# Side-chain edits in an antibody Fv against a Bacillales DUF910 family protein

Target sequence: MKINSIYDIRQLLLRYHSVIYTRDPNADIILMEEELAMLKEAGLLEAKDYYACKLVLQAEQRRLEQNDQG

Starting Fv: VH: QVQLVQSGAEVKKPGASVKVSCKASGYNIIDALTNWVRQAPGQGLEWMGWIYLYYGQTNYAQKVQGRVTMTADTSTSTAYMDLRSLRSDDTAVYYCARRDPRSEVNAFDVWGQGTTVTVSS VL: DIVMTQTPLSLSVTPGQPASISCKSSQSLVDLEGTTYLYWYLQKPGQPPQLLIYKASNRFSGVPDRFSGSGSGTDFTLKISRVEAEDVGIYYCMQLLKGPWTFGQGTKVEIK

This is the structural model for those sequences.
Amino acid sequence: MKINSIYDIRQLLLRYHSVIYTRDPNADIILMEEELAMLKEAGLLEAKDYYACKLVLQAEQRRLEQNDQG
Amino acid sequence: QVQLVQSGAEVKKPGASVKVSCKASGYNIIDALTNWVRQAPGQGLEWMGWIYLYYGQTNYAQKVQGRVTMTADTSTSTAYMDLRSLRSDDTAVYYCARRDPRSEVNAFDVWGQGTTVTVSS
Amino acid sequence: DIVMTQTPLSLSVTPGQPASISCKSSQSLVDLEGTTYLYWYLQKPGQPPQLLIYKASNRFSGVPDRFSGSGSGTDFTLKISRVEAEDVGIYYCMQLLKGPWTFGQGTKVEIK
Repeated sequence: MKINSIYDIRQLLLRYHSVIYTRDPNADIILMEEELAMLKEAGLLEAKDYYACKLVLQAEQRRLEQNDQG
Repeated sequence: QVQLVQSGAEVKKPGASVKVSCKASGYNIIDALTNWVRQAPGQGLEWMGWIYLYYGQTNYAQKVQGRVTMTADTSTSTAYMDLRSLRSDDTAVYYCARRDPRSEVNAFDVWGQGTTVTVSS
Repeated sequence: DIVMTQTPLSLSVTPGQPASISCKSSQSLVDLEGTTYLYWYLQKPGQPPQLLIYKASNRFSGVPDRFSGSGSGTDFTLKISRVEAEDVGIYYCMQLLKGPWTFGQGTKVEIK
């Protein structure tokens, strides 16, 4: 599975009937990470794919923090 | 208290089907996986699959893929394992076991008492 | 599939003496966050398996402190410091890192 963007994470979550899209992108990141963690703990998501998702979320979080500083 | 109670022993002929029930009490079966594990006489443990109602998902071991269906009825708090096209090497004790992925333990921590299925001609 | 290999397959122990069971996995059971998905079960005669140790080294609720688990990566050990009559049965290691979930072959522990 290729995980390169927030879009890819949303497509992954949609396969498990999880839709995370609020008006607050910072809240979206937190909710996505929590859901991905549960999928990994349940054995639905392999550890390597979970880690790839975490890297994408971390990058997006840094981008949003820079915009808030700006 | 958390408990899993299974249906009684079954004797079947080759080619028949068996449906084993696993009634849960003390927790909501939606919130945890129900795993099925079997043990042939004198043999080790073999994982068969799980059902996870929270995400509406099932996962079956390759060896039984195509012959097994795992379902649940939340109104009766009961999980089911239906194994079709039975063969003599399906003779085993069948267990259900809970796994709660939100728990620190996150293991098969509660097991049913087992259901003996004998397949003979 | 992750293959789980136990040694010995059978163990005869004098009451009150220690016992040690090895479990080796075909690949690391540690995830990227440092959690080890290795578990130990005891199946007493005529009973379903019961959980003893979770995540390599944590005793499950109600398990006596004579049971301890250790190891990391691919090499794991279950130790019973003083074997008692009630400890008779078959011990299984199990992994929950990657599906399909797999068990070791079992180690039968009996009193001599």

The site on the DUF910 protein comprises the helical residues Y16, E35, M38 through A42, Y50, Y51 and K54, together with the loop residues G43 and L44. The heavy chain covers its hydrophobic portion, the light chain meets its lysines, and both reach target E41. Numbering is sequential along each chain, and antibody residues are marked heavy or light. All structures and changes in binding are computed predictions rather than measurements. Each round edits the baseline, meaning the best design so far.

## Round 1: heavy Y55E

Glutamate replaces heavy Y55 in CDR-H2, which lies against target Y16, E35, M38, L39 and L44 and hydrogen-bonds to E35. The edit is predicted to impair binding, and no reliable pose emerges. Glutamate probably covers the hydrophobic patch poorly while bringing a like charge toward target E35.

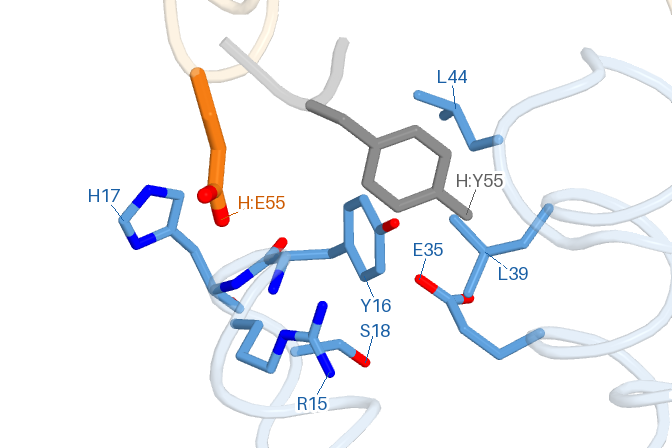
Heavy Y55E overlaid on the baseline pose near target Y16, E35 and L39, with the old side chain gray, the new one orange and target residues blue. Only one of the repeated predictions is pictured each time, with dashes for its possible hydrogen bonds; the text goes by what most predictions agree on, which may be fewer bonds.

## Round 2: light Y37A

Light Y37 in CDR-L1, a hydrogen-bond partner of target K40 and E41, is cut back to alanine. This is predicted to impair binding. The resulting geometry is uncertain, but a methyl group can form neither bond, which likely explains the loss.

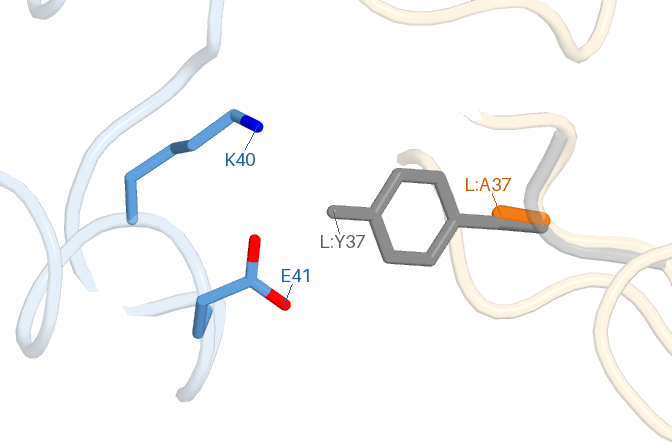
Light Y37A overlaid on the baseline pose beside target K40 and E41.

## Round 3: heavy Y55W

Tryptophan enlarges the ring of heavy Y55 where it meets the patch around target M38 and L39. The model predicts impaired binding and cannot place the variant confidently. Aromatic character alone seems insufficient, perhaps because the indole is too bulky.

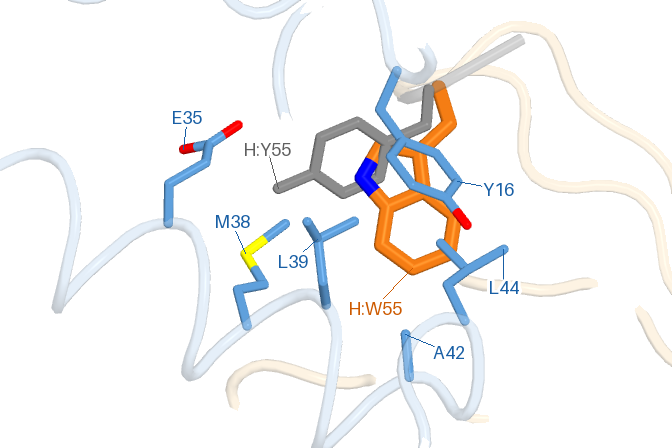
Heavy Y55W overlaid on the baseline pose among target Y16, M38, L39 and L44.

## Round 4: light E33H

Light E33 in CDR-L1 forms a salt bridge with target K54 and a hydrogen bond with target Y50. Histidine here is predicted to impair binding. Its contacts are unresolved, although a mostly neutral ring would be a poor substitute for a carboxylate beside lysine.

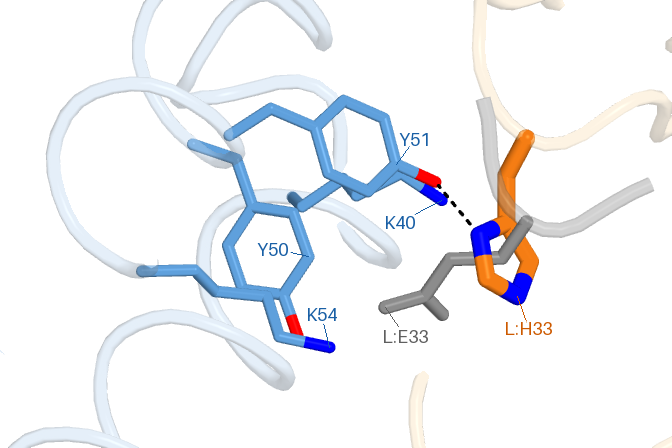
Light E33H with target K40, Y50, Y51 and K54.

## Round 5: heavy Y55R

Arginine takes the place of heavy Y55, which touches both acidic target E35 and its hydrophobic neighbours. The edit is predicted to impair binding and yields no dependable structure. Any attraction to the carboxylate apparently fails to repay the loss of ring packing.

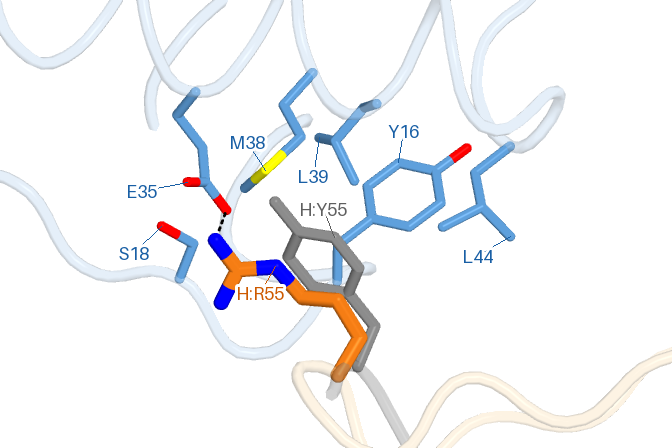
Heavy Y55R with target Y16, E35, M38 and L39.

## Round 6: heavy R102Y

Heavy R102 in CDR-H3, which rests on target M38, becomes tyrosine. Predicted binding is impaired, and the pose is uncertain. The flexible arginine stem may follow the methionine surface in a way that a rigid ring cannot.

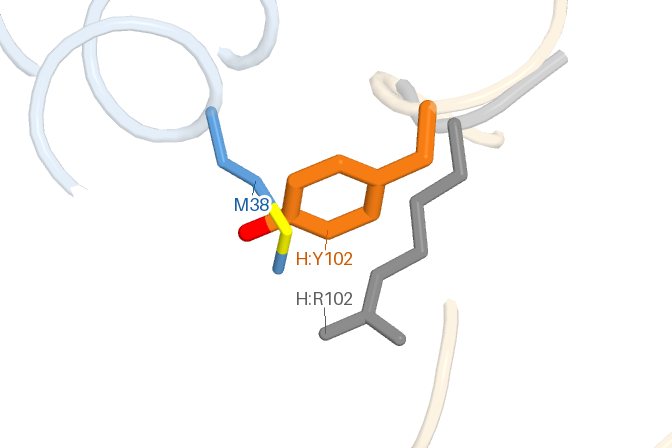
Heavy R102Y overlaid on the baseline pose beside target M38.

## Round 7: heavy Y52G

Glycine removes the side chain of heavy Y52, a CDR-H2 contact with target A42 and L44. The removal is predicted to impair binding. Without a trustworthy pose, lost packing and a more mobile loop are both plausible causes.

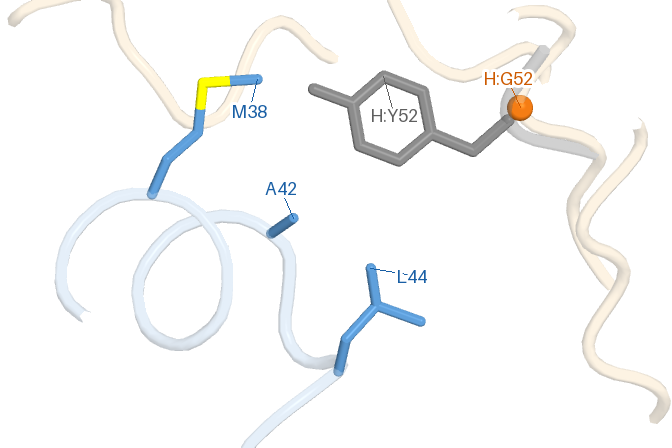
Heavy Y52G overlaid on the baseline pose near target M38, A42 and L44.

## Round 8: light E33M

Methionine replaces light E33, the partner of target Y50 and K54. It is predicted to impair binding, with no well-defined pose. Together with the histidine result, this suggests that the position depends on negative charge, which similar side-chain length cannot replace.

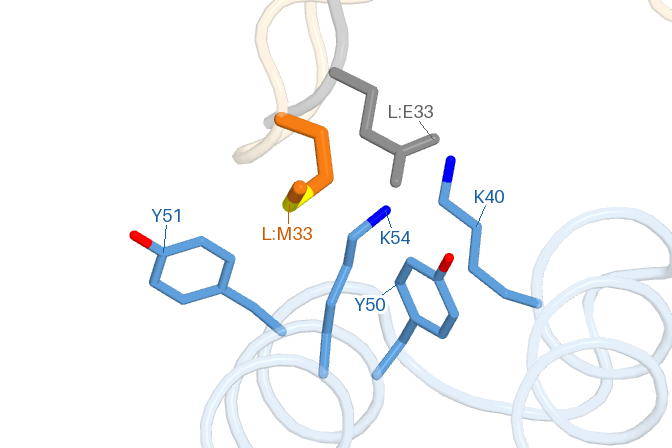
Light E33M with target K40, Y50, Y51 and K54.

## Round 9: light G99L

Light G99 in CDR-L3 has no persistent contact with the target. Leucine here is predicted to improve binding, and the variant becomes the baseline.

The new side chain settles against target G43, probably covering backbone that this glycine leaves accessible. Elsewhere, heavy W50 gains packing and a backbone hydrogen bond with target A42, and heavy Y54 gains a hydrogen bond to target E35. Heavy Y52 and Y55 lose touch with target L44, as does heavy P101 with target A42. The benefit may therefore partly reflect a shift across the interface.

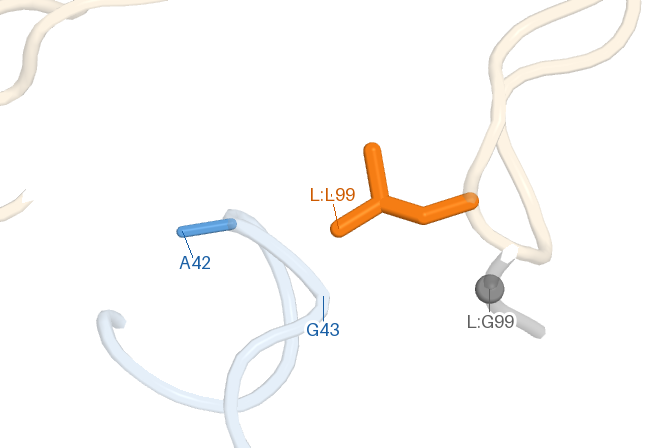
Light G99L with target A42 and G43.

## Round 10: heavy R102Y

With light L99 in place, tyrosine is substituted for heavy R102, still in contact with target M38. The edit is predicted to impair binding severely, and the variant cannot be reliably positioned. The structural cause remains unclear, but the preference for arginine holds in both backgrounds.

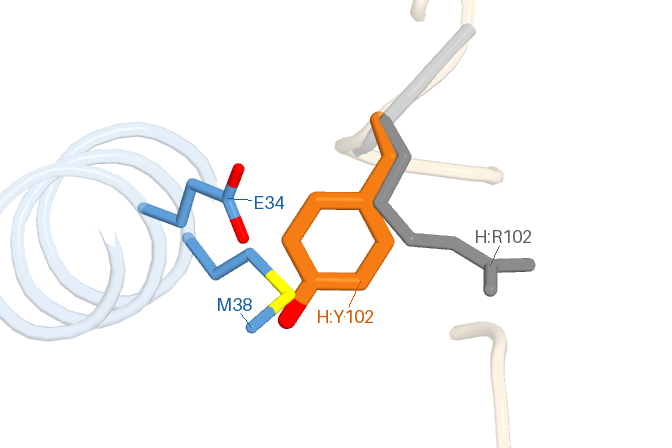
Heavy R102Y overlaid on the baseline pose near target E34 and M38.

## Round 11: heavy W50Y

Heavy W50 in CDR-H2 contacts target A42 and L44 and hydrogen-bonds to the A42 backbone. Changing it to tyrosine is predicted to improve binding greatly, and the edit is carried forward.

Heavy Y50 keeps both interactions with target A42 but gives up target L44, which heavy Y55 now reaches again. The smaller ring may preserve the hydrogen bond while letting neighbouring side chains fit more comfortably, although these modest changes do not fully explain so large a gain.

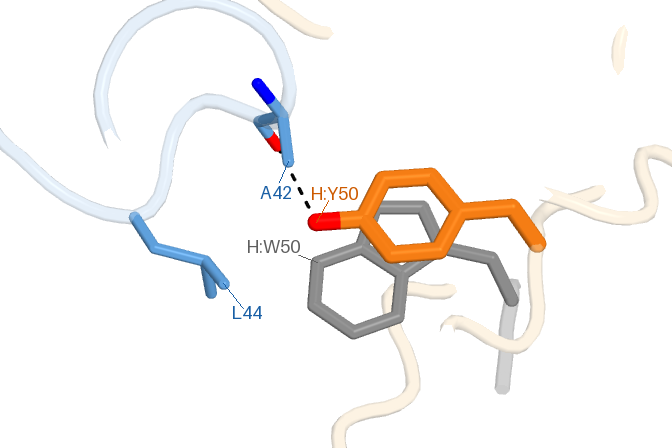
Heavy W50Y with target A42 and L44.

## Round 12: heavy Y54M

Methionine replaces heavy Y54 in CDR-H2, which lies across target E35 and M38 and hydrogen-bonds to the former. A large impairment of binding is predicted. Heavy M54 retains only the contact with target M38, and heavy Y55 loses a hydrogen bond to the target E35 backbone. The tyrosine thus seems both to anchor the glutamate and to position its own neighbour.

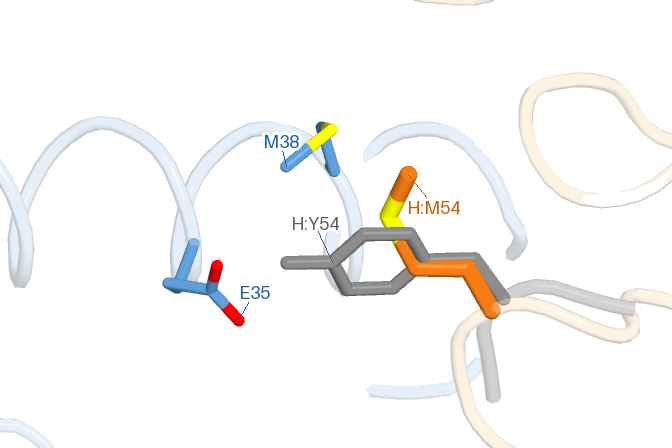
Heavy Y54M with target E35 and M38.

## Round 13: heavy R99N

Heavy R99 in CDR-H3 holds target E41 through a salt bridge and a hydrogen bond to its backbone. Asparagine in its place is predicted to impair binding.

Heavy N99 makes no lasting contact, presumably lacking both the reach and the charge. Packing also lapses between heavy Y54 and target E35 and between heavy Y55 and target L44, while light D31 gains some against target K40.

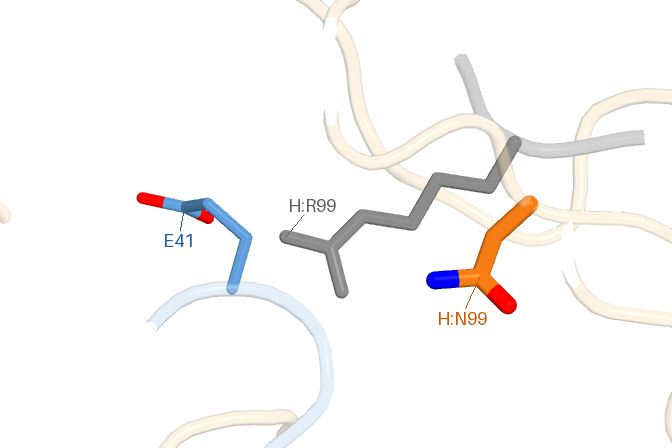
Heavy R99N with target E41.

## Round 14: heavy Y55M

Heavy Y55 now touches target Y16, M38, L39 and L44 and hydrogen-bonds to both the side chain and backbone of E35. Methionine here is predicted to impair binding sharply. It touches all the same residues but forms neither hydrogen bond, so the cost could stem from losing the hydroxyl, the rigid ring or both.

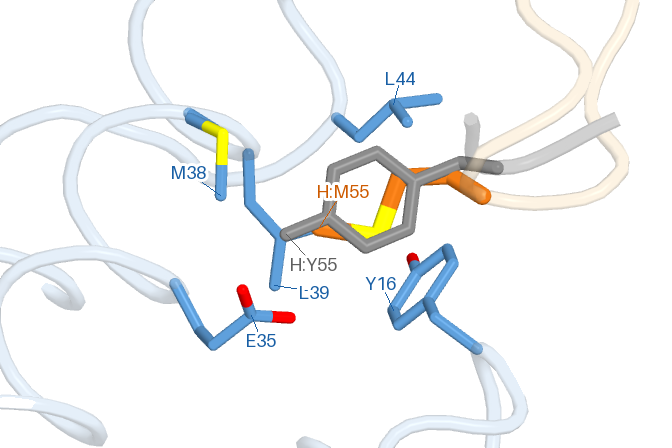
Heavy Y55M with target Y16, E35, M38, L39 and L44.

## Round 15: heavy Y55F

Phenylalanine keeps the ring of heavy Y55 and removes the hydroxyl that can bond to target E35. The edit is predicted to improve binding and joins the baseline.

Heavy F55 sits against target Y16, E35, M38 and L39, without the hydrogen bonds or the L44 contact. Those bonds appear dispensable, perhaps because they do not repay the cost of stripping water from the hydroxyl. A need for a flat, six-membered ring would also account for the glutamate, arginine, methionine and tryptophan results.

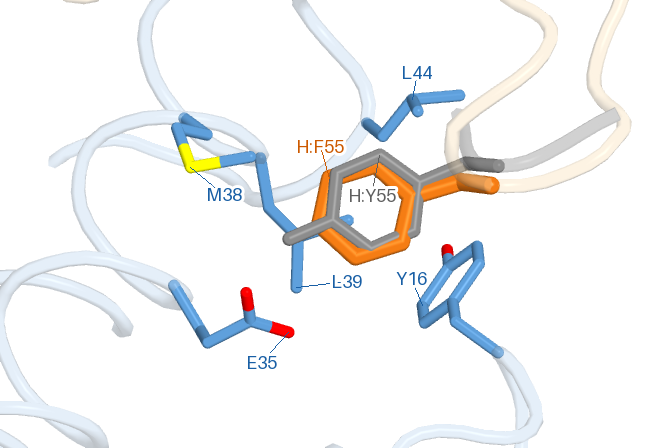
Heavy Y55F with target Y16, E35, M38, L39 and L44.

## Round 16: heavy L33Y

Heavy L33 in CDR-H1, which abuts target A42, is enlarged to tyrosine. This is predicted to impair binding greatly and leaves the pose unresolved. Several antibody rings already surround that alanine, so crowding is a likely cause.

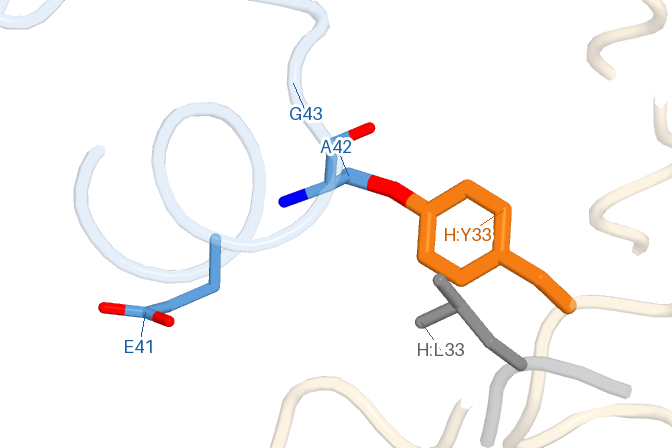
Heavy L33Y with target E41, A42 and G43.

## Round 17: light W101Y

Tyrosine replaces light W101 in CDR-L3, which initially met target G43 and now leans on A42. The substitution is predicted to impair binding. Light Y101 only grazes the alanine, suggesting that the broader indole is needed to fill this space.

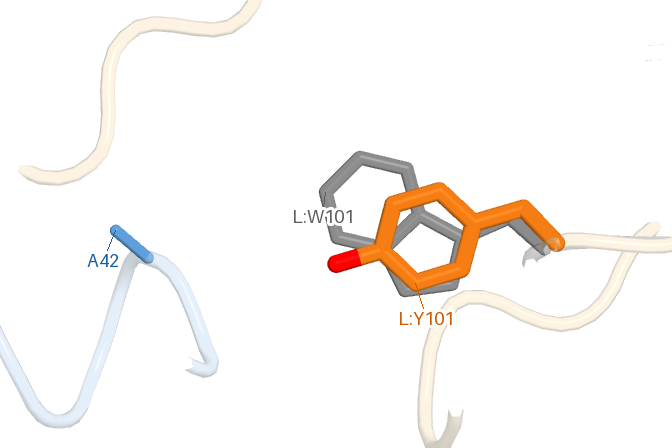
Light W101Y beside target A42, with the baseline antibody overlaid on the variant's pose.

## Round 18: heavy L33V

Valine shortens heavy L33 at its contact with target A42. The model predicts impaired binding, and heavy V33 no longer touches the target consistently. With valine apparently too short and tyrosine too large, leucine seems to match the gap.

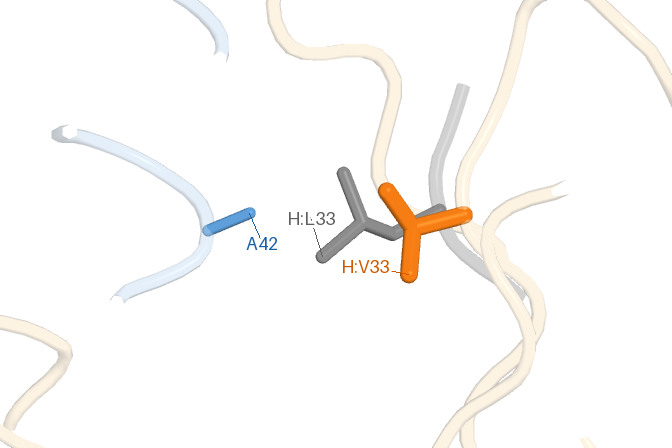
Heavy L33V with target A42.

## Heavy W50Y + heavy Y55F + light G99L

The best design carries these three edits. It is predicted to bind far better than the starting Fv, and its interface is modelled with confidence.

Final Fv: VH: QVQLVQSGAEVKKPGASVKVSCKASGYNIIDALTNWVRQAPGQGLEWMGYIYLYFGQTNYAQKVQGRVTMTADTSTSTAYMDLRSLRSDDTAVYYCARRDPRSEVNAFDVWGQGTTVTVSS VL: DIVMTQTPLSLSVTPGQPASISCKSSQSLVDLEGTTYLYWYLQKPGQPPQLLIYKASNRFSGVPDRFSGSGSGTDFTLKISRVEAEDVGIYYCMQLLKLPWTFGQGTKVEIK

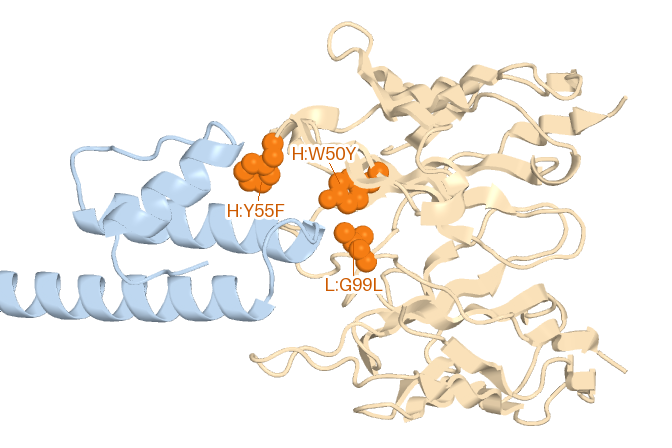
The final complex, with the target pale blue, the antibody pale orange and the side chains of heavy Y50, heavy F55 and light L99 as orange spheres.

The predictions favor closely sized side chains around target A42 and G43. These are leucine at heavy 33 and light 99, tryptophan at light 101, and tyrosine at heavy 50 and 52, with heavy Y50 bonding to the target backbone. Over the patch formed by target Y16, E35, M38 and L39, adjacent rings have different needs: phenylalanine is preferred at heavy 55, and a hydrogen-bonding tyrosine at heavy 54. Arginine at heavy 102 adds cover for target M38.

The target's charged residues favor complementary partners, with heavy R99 facing target E41, light D31 and E33 facing target K40 and K54 respectively, and light Y37 bonding to both target K40 and E41. The predictions argue against removing the charge at heavy 99 or light 33, trimming side chains that just reach the target, introducing tyrosine at heavy 33 or 102, and placing a charged, flexible or oversized residue at heavy 55.